Biochemist: The target is the PurS subunit of phosphoribosylformylglycinamidine synthase, from Clostridia.

Target sequence: MFEARIYISLKKGILDLEGKTVKHGLKSLGYDQVEDVKTGKYLVLTLSTADRSAAEQAVEEMCEKLLVNKVMEEYTFELREVEE

Starting minibinder: SKSKREQALDLVEEMSSLTDYIVSQKELDPGAVMRFVALLKEFYRLAGEDPEIMREFGDELKRLQQRISDKIDELDQ

Folding the sequences together gives this model.
């Protein structure tokens, strides 16, 4: 088995309005030292495959087809072999 | 049922109305901004399926996003 940890963020140049809203909220609470807030998604997948190369290809395919909005987002991932 | 272009137009119209509302307020309404972000994500999903949608509406959406960004920056000063 493999565990995939997928980190999804906005592409460079895309405005992170959610991040700007969070920054505004923090400043309103008195945290004026906050210079920037960036938001993203974190996914953890468990894959029933014994082959690392197959797992890597599957993760890339899932990101390209569903998990990542290719217009506005980018991703990286880590694979770890897990028991089962 | 609605075509992808008609769905995109509906999203842009709602986003335009939300932008007008957001920038008209004395304070930031975070719920309205989050609604705008949700609509924007749906728009980009449609645009990934039909490139004509990005060509037709993309510049307008960039303008709407910039208006909201400018408002937030103004309130943070």
């Amino acid at each position: 088995m493999f565990e995939a940890r997928i980190y999804i963020s906005l592409k460079k140049g895309i405005l992170d309005l959610e991040g700007k809203t969070v920054k505004h909220g923090l400043k309103s609470l008195g945290y004026d030292q906050v210079e920037d807030v960036k938001t993203g998604k974190y996914l953890v997948l468990t894959l029933s495959t014994a082959d690392r190369s197959a797992a890597e290809q599957a993760v890339e395919e899932m990101c390209e087809k569903l998990l990542v909005n290719k217009v506005m987002e980018e991703y990286t991932f880590e694979l770890r072999e897990v028991e089962e | 049922s609605k075509s992808k272009r008609e769905q995109a137009l509906d999203l842009v119209e709602e986003m335009s109305s939300l932008t007008d509302y957001i920038v008209s307020q004395k304070e930031l309404d975070p719920g309205a901004v989050m609604r705008f972000v949700a609509l924007l994500k749906e728009f980009y999903r449609l645009a990934g399926e039909d490139p004509e949608i990005m060509r037709e509406f993309g510049d307008e959406l960039k303008r709407l996003q910039q208006r909201i960004s400018d408002k937030i920056d103004e309130l943070d000063q």

Structural biologist: All structures and binding effects here are computed predictions, not laboratory measurements.

Biochemist: The first round changes the binder's V to R at position 33. What does the valine touch?

Structural biologist: It sits in helix 2, grazing target L17 and T21. The arginine version ranks far worse and yields no reliable bound model. A long, charged side chain probably fits poorly beside that leucine.

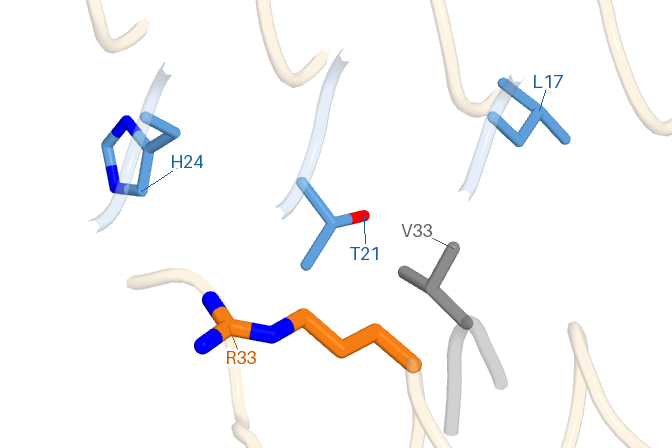
V33R near target L17, T21 and H24, with the old side chain gray, the new one orange and target residues blue. Here and below, any dashes link polar atoms that lie close in one sampled model; a bond that most other predictions lack is treated as absent in the text.

Biochemist: What about M to Y at position 34?

Structural biologist: The methionine lies against target E18 and T21. The edit is predicted to improve binding, making this the parent. Tyrosine keeps both partners, while binder V37 gains contact with target E18 and binder K41 gains a backbone hydrogen bond to target N69. The rigid ring may seat helix 2 better.

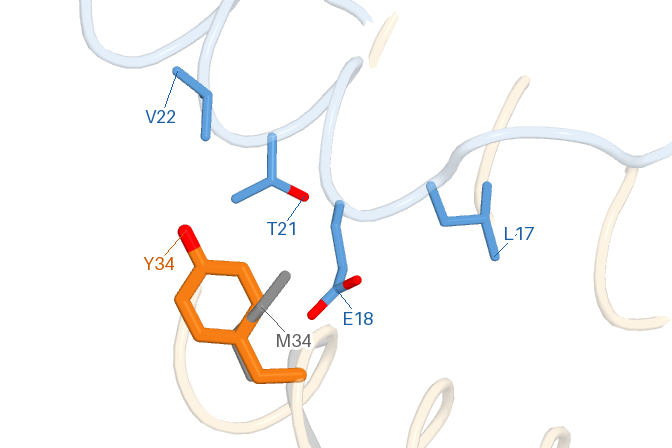
M34Y with target L17, E18, T21 and V22.

Biochemist: And L to N at position 75, in helix 3?

Structural biologist: The leucine only brushes target H24. The edit is expected to hurt and is dropped. Asparagine also brushes H24, but elsewhere binder L28 loses target T21, binder S69 loses target K20, and the backbone bond to target N69 passes from binder K41 to Y44. Asparagine suits helices poorly, which may shift the binder.

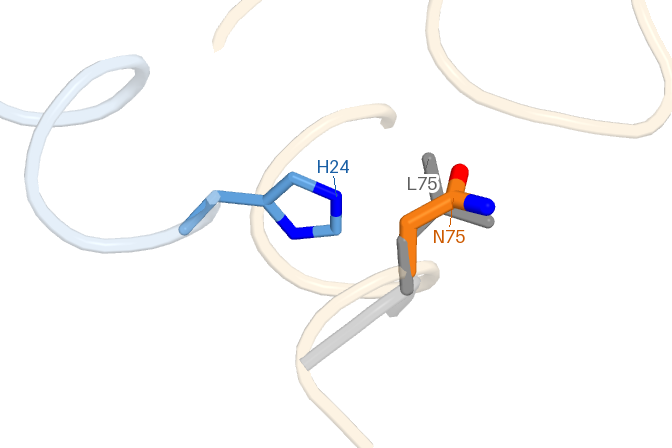
L75N beside target H24.

Biochemist: Next is K to S at position 41.

Structural biologist: This binder lysine forms a salt bridge with target E18, touches M72 and makes that backbone bond to N69. Predicted binding is about unchanged, so the parent stays. Serine retains only the backbone bond, suggesting the lysine side chain adds little overall.

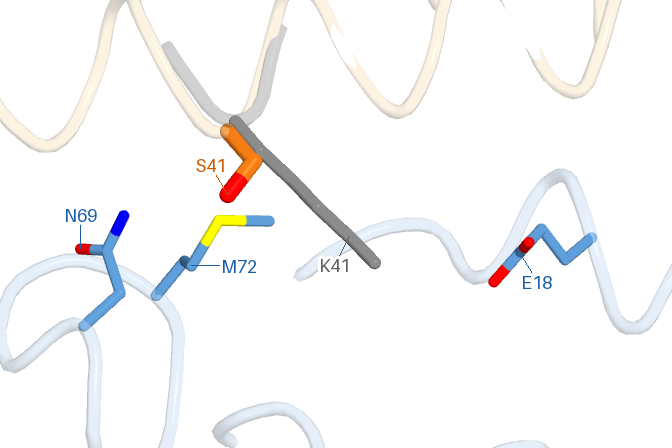
K41S with target E18, N69 and M72.

Biochemist: How about I to W at position 72 with D to L at position 76?

Structural biologist: In helix 3, the isoleucine rests on target K20 and the aspartate hydrogen-bonds to target H24. The pair ranks far worse, with no dependable complex. Tryptophan may be too bulky, and leucine cannot make that hydrogen bond, but either edit could be responsible.

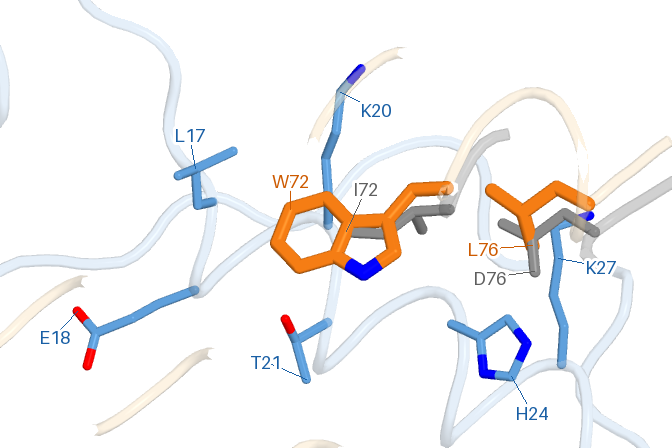
I72W and D76L near target L17, K20, T21 and H24.

Biochemist: Now V to L at position 33, plus V to S at position 37?

Structural biologist: In the parent, these valines meet target L17 and E18, respectively. This is a much poorer predicted binder, and its placement is uncertain. Position 33 may lack room for larger residues, consistent with the arginine result, though serine also removes nonpolar surface at 37.

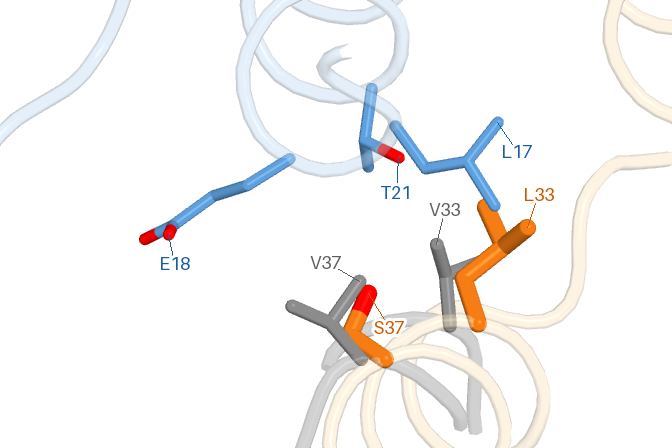
V33L and V37S with target L17, E18 and T21.

Biochemist: What happens with L to E at position 28?

Structural biologist: This loop leucine nestles against target T21 and H24. The edit is computed to be unfavorable. Glutamate keeps both contacts and adds a hydrogen bond to T21, which perhaps cannot repay the cost of partly burying a charge.

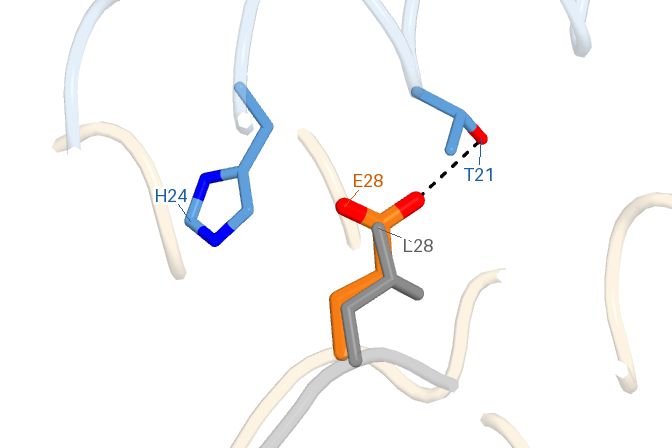
L28E against target T21 and H24.

Biochemist: Then K to P at position 4, together with K to E at position 41?

Structural biologist: Binder K4, in helix 1, has no lasting target contact, while binder K41 still meets target E18, N69 and M72. The pair is a better predicted binder and becomes the parent. Proline stays off the interface. Glutamate keeps N69 and M72 and now forms a salt bridge with the target's own K41, despite the like charge of target E73 nearby. That pairing may help, but neither edit is tested alone.

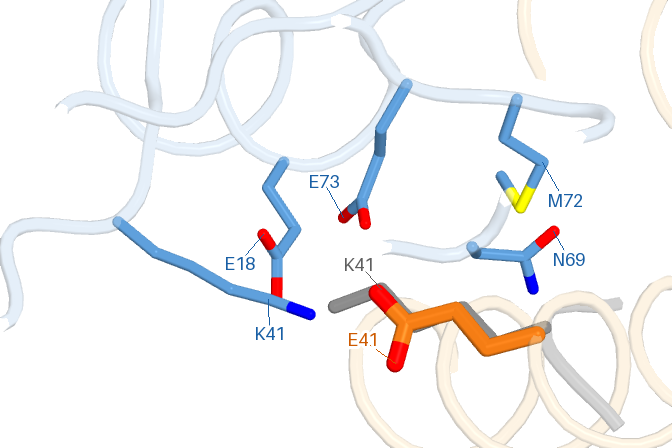
K41E among target E18, K41, N69, M72 and E73.

Biochemist: What does I to V at position 68 do?

Structural biologist: The isoleucine leans on target L17 from helix 3. Valine ranks about level and is not adopted. It still reaches L17, so the extra carbon seems dispensable.

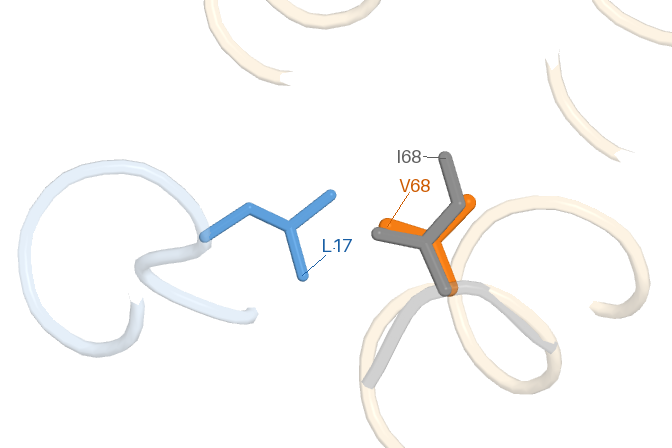
I68V beside target L17.

Biochemist: And V to A at position 37, with Y to I at position 44?

Structural biologist: The valine contacts target E18, and the tyrosine covers target V71 and M72. Together the edits are predicted to impair binding severely. Alanine loses E18, isoleucine touches N69 and M72 but loses V71, and binder E41 lets go of N69 and M72. Shrinking both side chains probably loosens helix 2, though their shares are unknown.

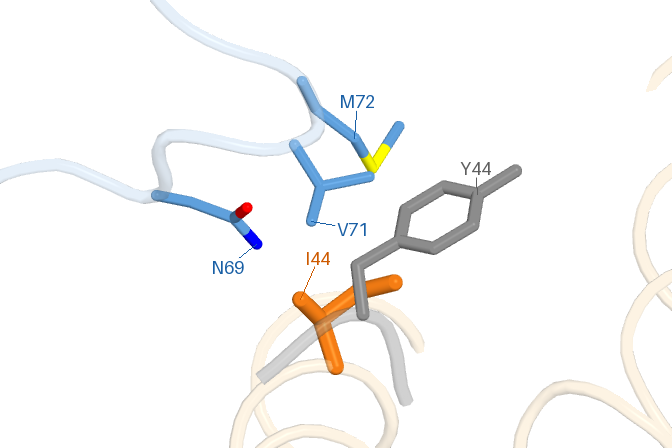
Y44I with target N69, V71 and M72.

Biochemist: Back at position 68, what about I to Y?

Structural biologist: The parent's isoleucine still rests on target L17. Tyrosine ranks far worse, leaving no trustworthy binding arrangement. Since valine is tolerated, this site seems to need something compact and nonpolar.

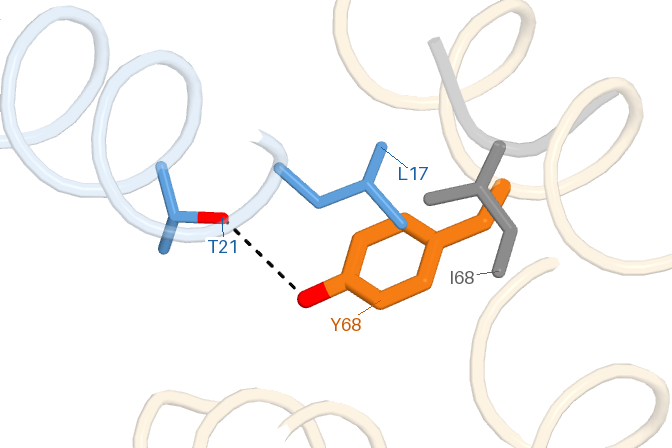
I68Y near target L17 and T21.

Biochemist: How does L to S at position 28 fare alongside I to W at position 72?

Structural biologist: The leucine touches target T21 and H24, and the isoleucine touches target K20. The combination is expected to hurt badly, and the binder cannot be placed reliably. Both tryptophan designs fare this way, which casts suspicion on its bulk, but serine also strips away the loop's hydrophobic side chain.

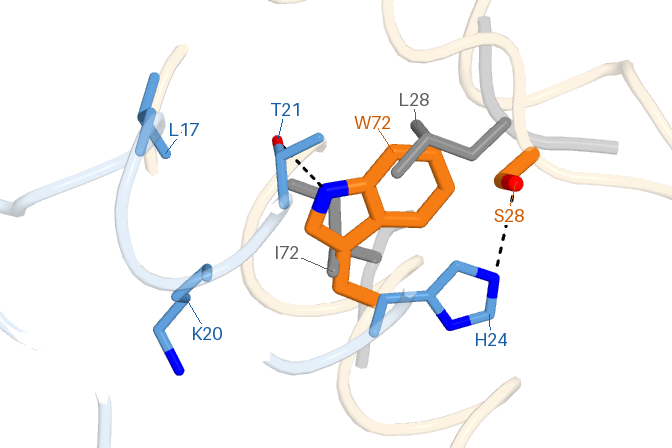
I72W and L28S with target L17, K20, T21 and H24.

Biochemist: Next, L to A at position 61.

Structural biologist: This helix 3 leucine makes no persistent target contact. The edit is computed to be favorable and is carried forward. Alanine makes none either, but binder M54 now reaches target V71. The helices may settle differently, although the contacts don't establish why.

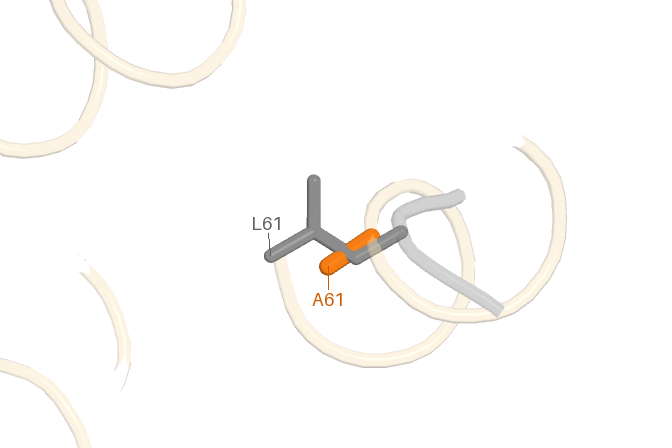
L61A, with no target residue near enough to draw.

Biochemist: What about S to Q at position 69?

Structural biologist: In the current parent, the serine hydrogen-bonds to target K20. Glutamine gives a poorer predicted binder. It lies against target L15 and K20 without that bond, so the short hydroxyl probably has the more suitable reach.

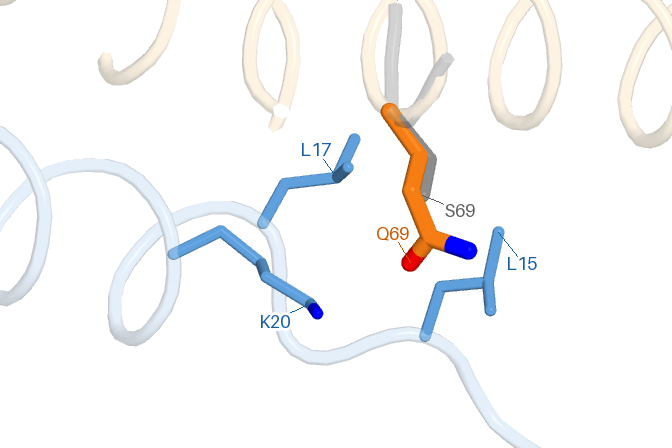
S69Q with target L15, L17 and K20.

Biochemist: And Y to F at position 44, with R to K at position 45?

Structural biologist: The tyrosine covers target V71 and M72, while the arginine hydrogen-bonds to the backbone of target L66 and touches N69. The pair ranks worse. Phenylalanine keeps both contacts, but lysine loses the bond and only skims N69. New contacts from binder V37 to target L17 and binder Q65 to target L15 apparently don't compensate. Losing arginine is the likelier cause, though it isn't isolated.

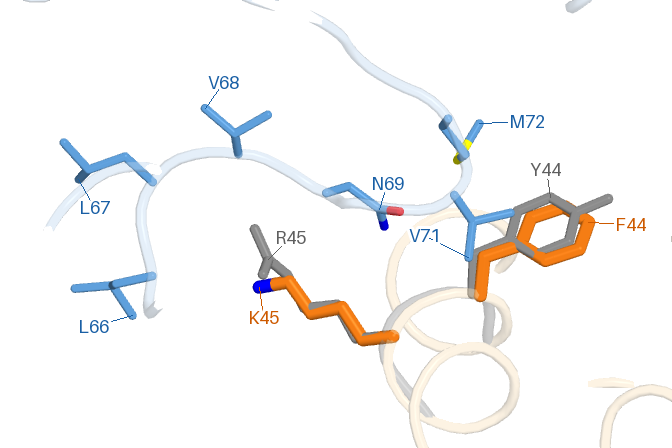
Y44F and R45K by target L66, N69, V71 and M72.

Biochemist: How about Q to E at position 66?

Structural biologist: The glutamine just grazes target L15. Predicted binding hardly moves, and the parent stays. Glutamate is equally peripheral, so its charge probably matters little.

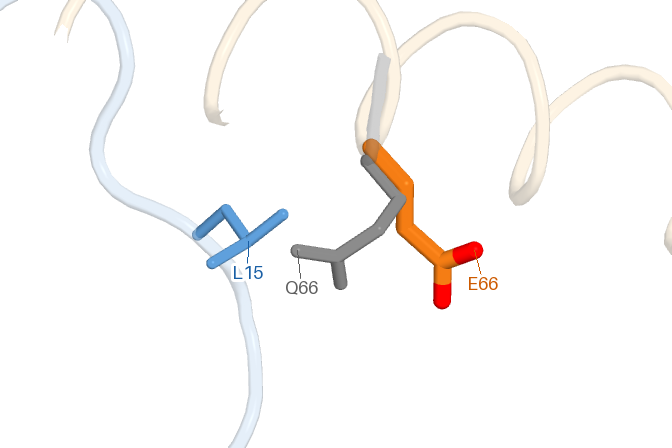
Q66E near target L15.

Biochemist: Which design comes out best overall?

Structural biologist: The one with P4, Y34, E41 and A61. It ranks far better than the start, with a confidently predicted interface.

Final sequence: SKSPREQALDLVEEMSSLTDYIVSQKELDPGAVYRFVALLEEFYRLAGEDPEIMREFGDEAKRLQQRISDKIDELDQ

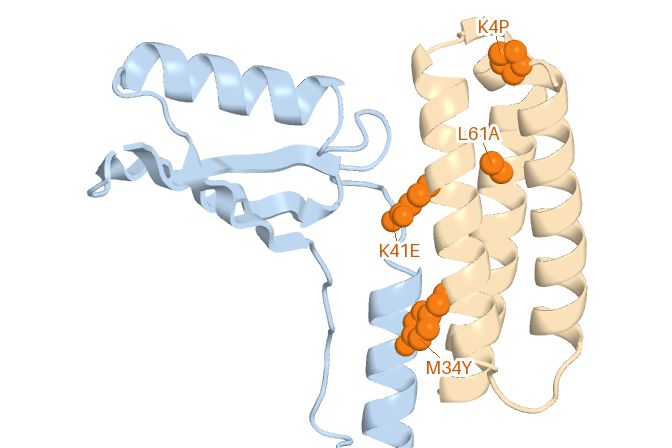
The final complex, with the target pale blue, the binder pale orange and changed side chains as orange spheres.

Biochemist: So what does this target want from a binder?

Structural biologist: Along the target helix from L17 to H24, the predictions favor compact nonpolar residues at binder positions 33, 37, 68 and 72, leucine at 28 and tyrosine at 34. Binder S69, D73 and D76 supply polar partners for target K20 and H24.

At the target loop from L66 to M72, they favor an aromatic ring at binder position 44 and probably arginine at 45, with glutamate at 41 reaching the neighboring strand. Several of these preferences rest on paired edits or unchanged contacts, so they are tentative. Away from the interface, alanine is favored over leucine at binder position 61.

The predictions argue against bulk at binder positions 33, 68 and probably 72, negative charge at 28, glutamine at 69, asparagine at 75, and shrinking 37 and 44 together.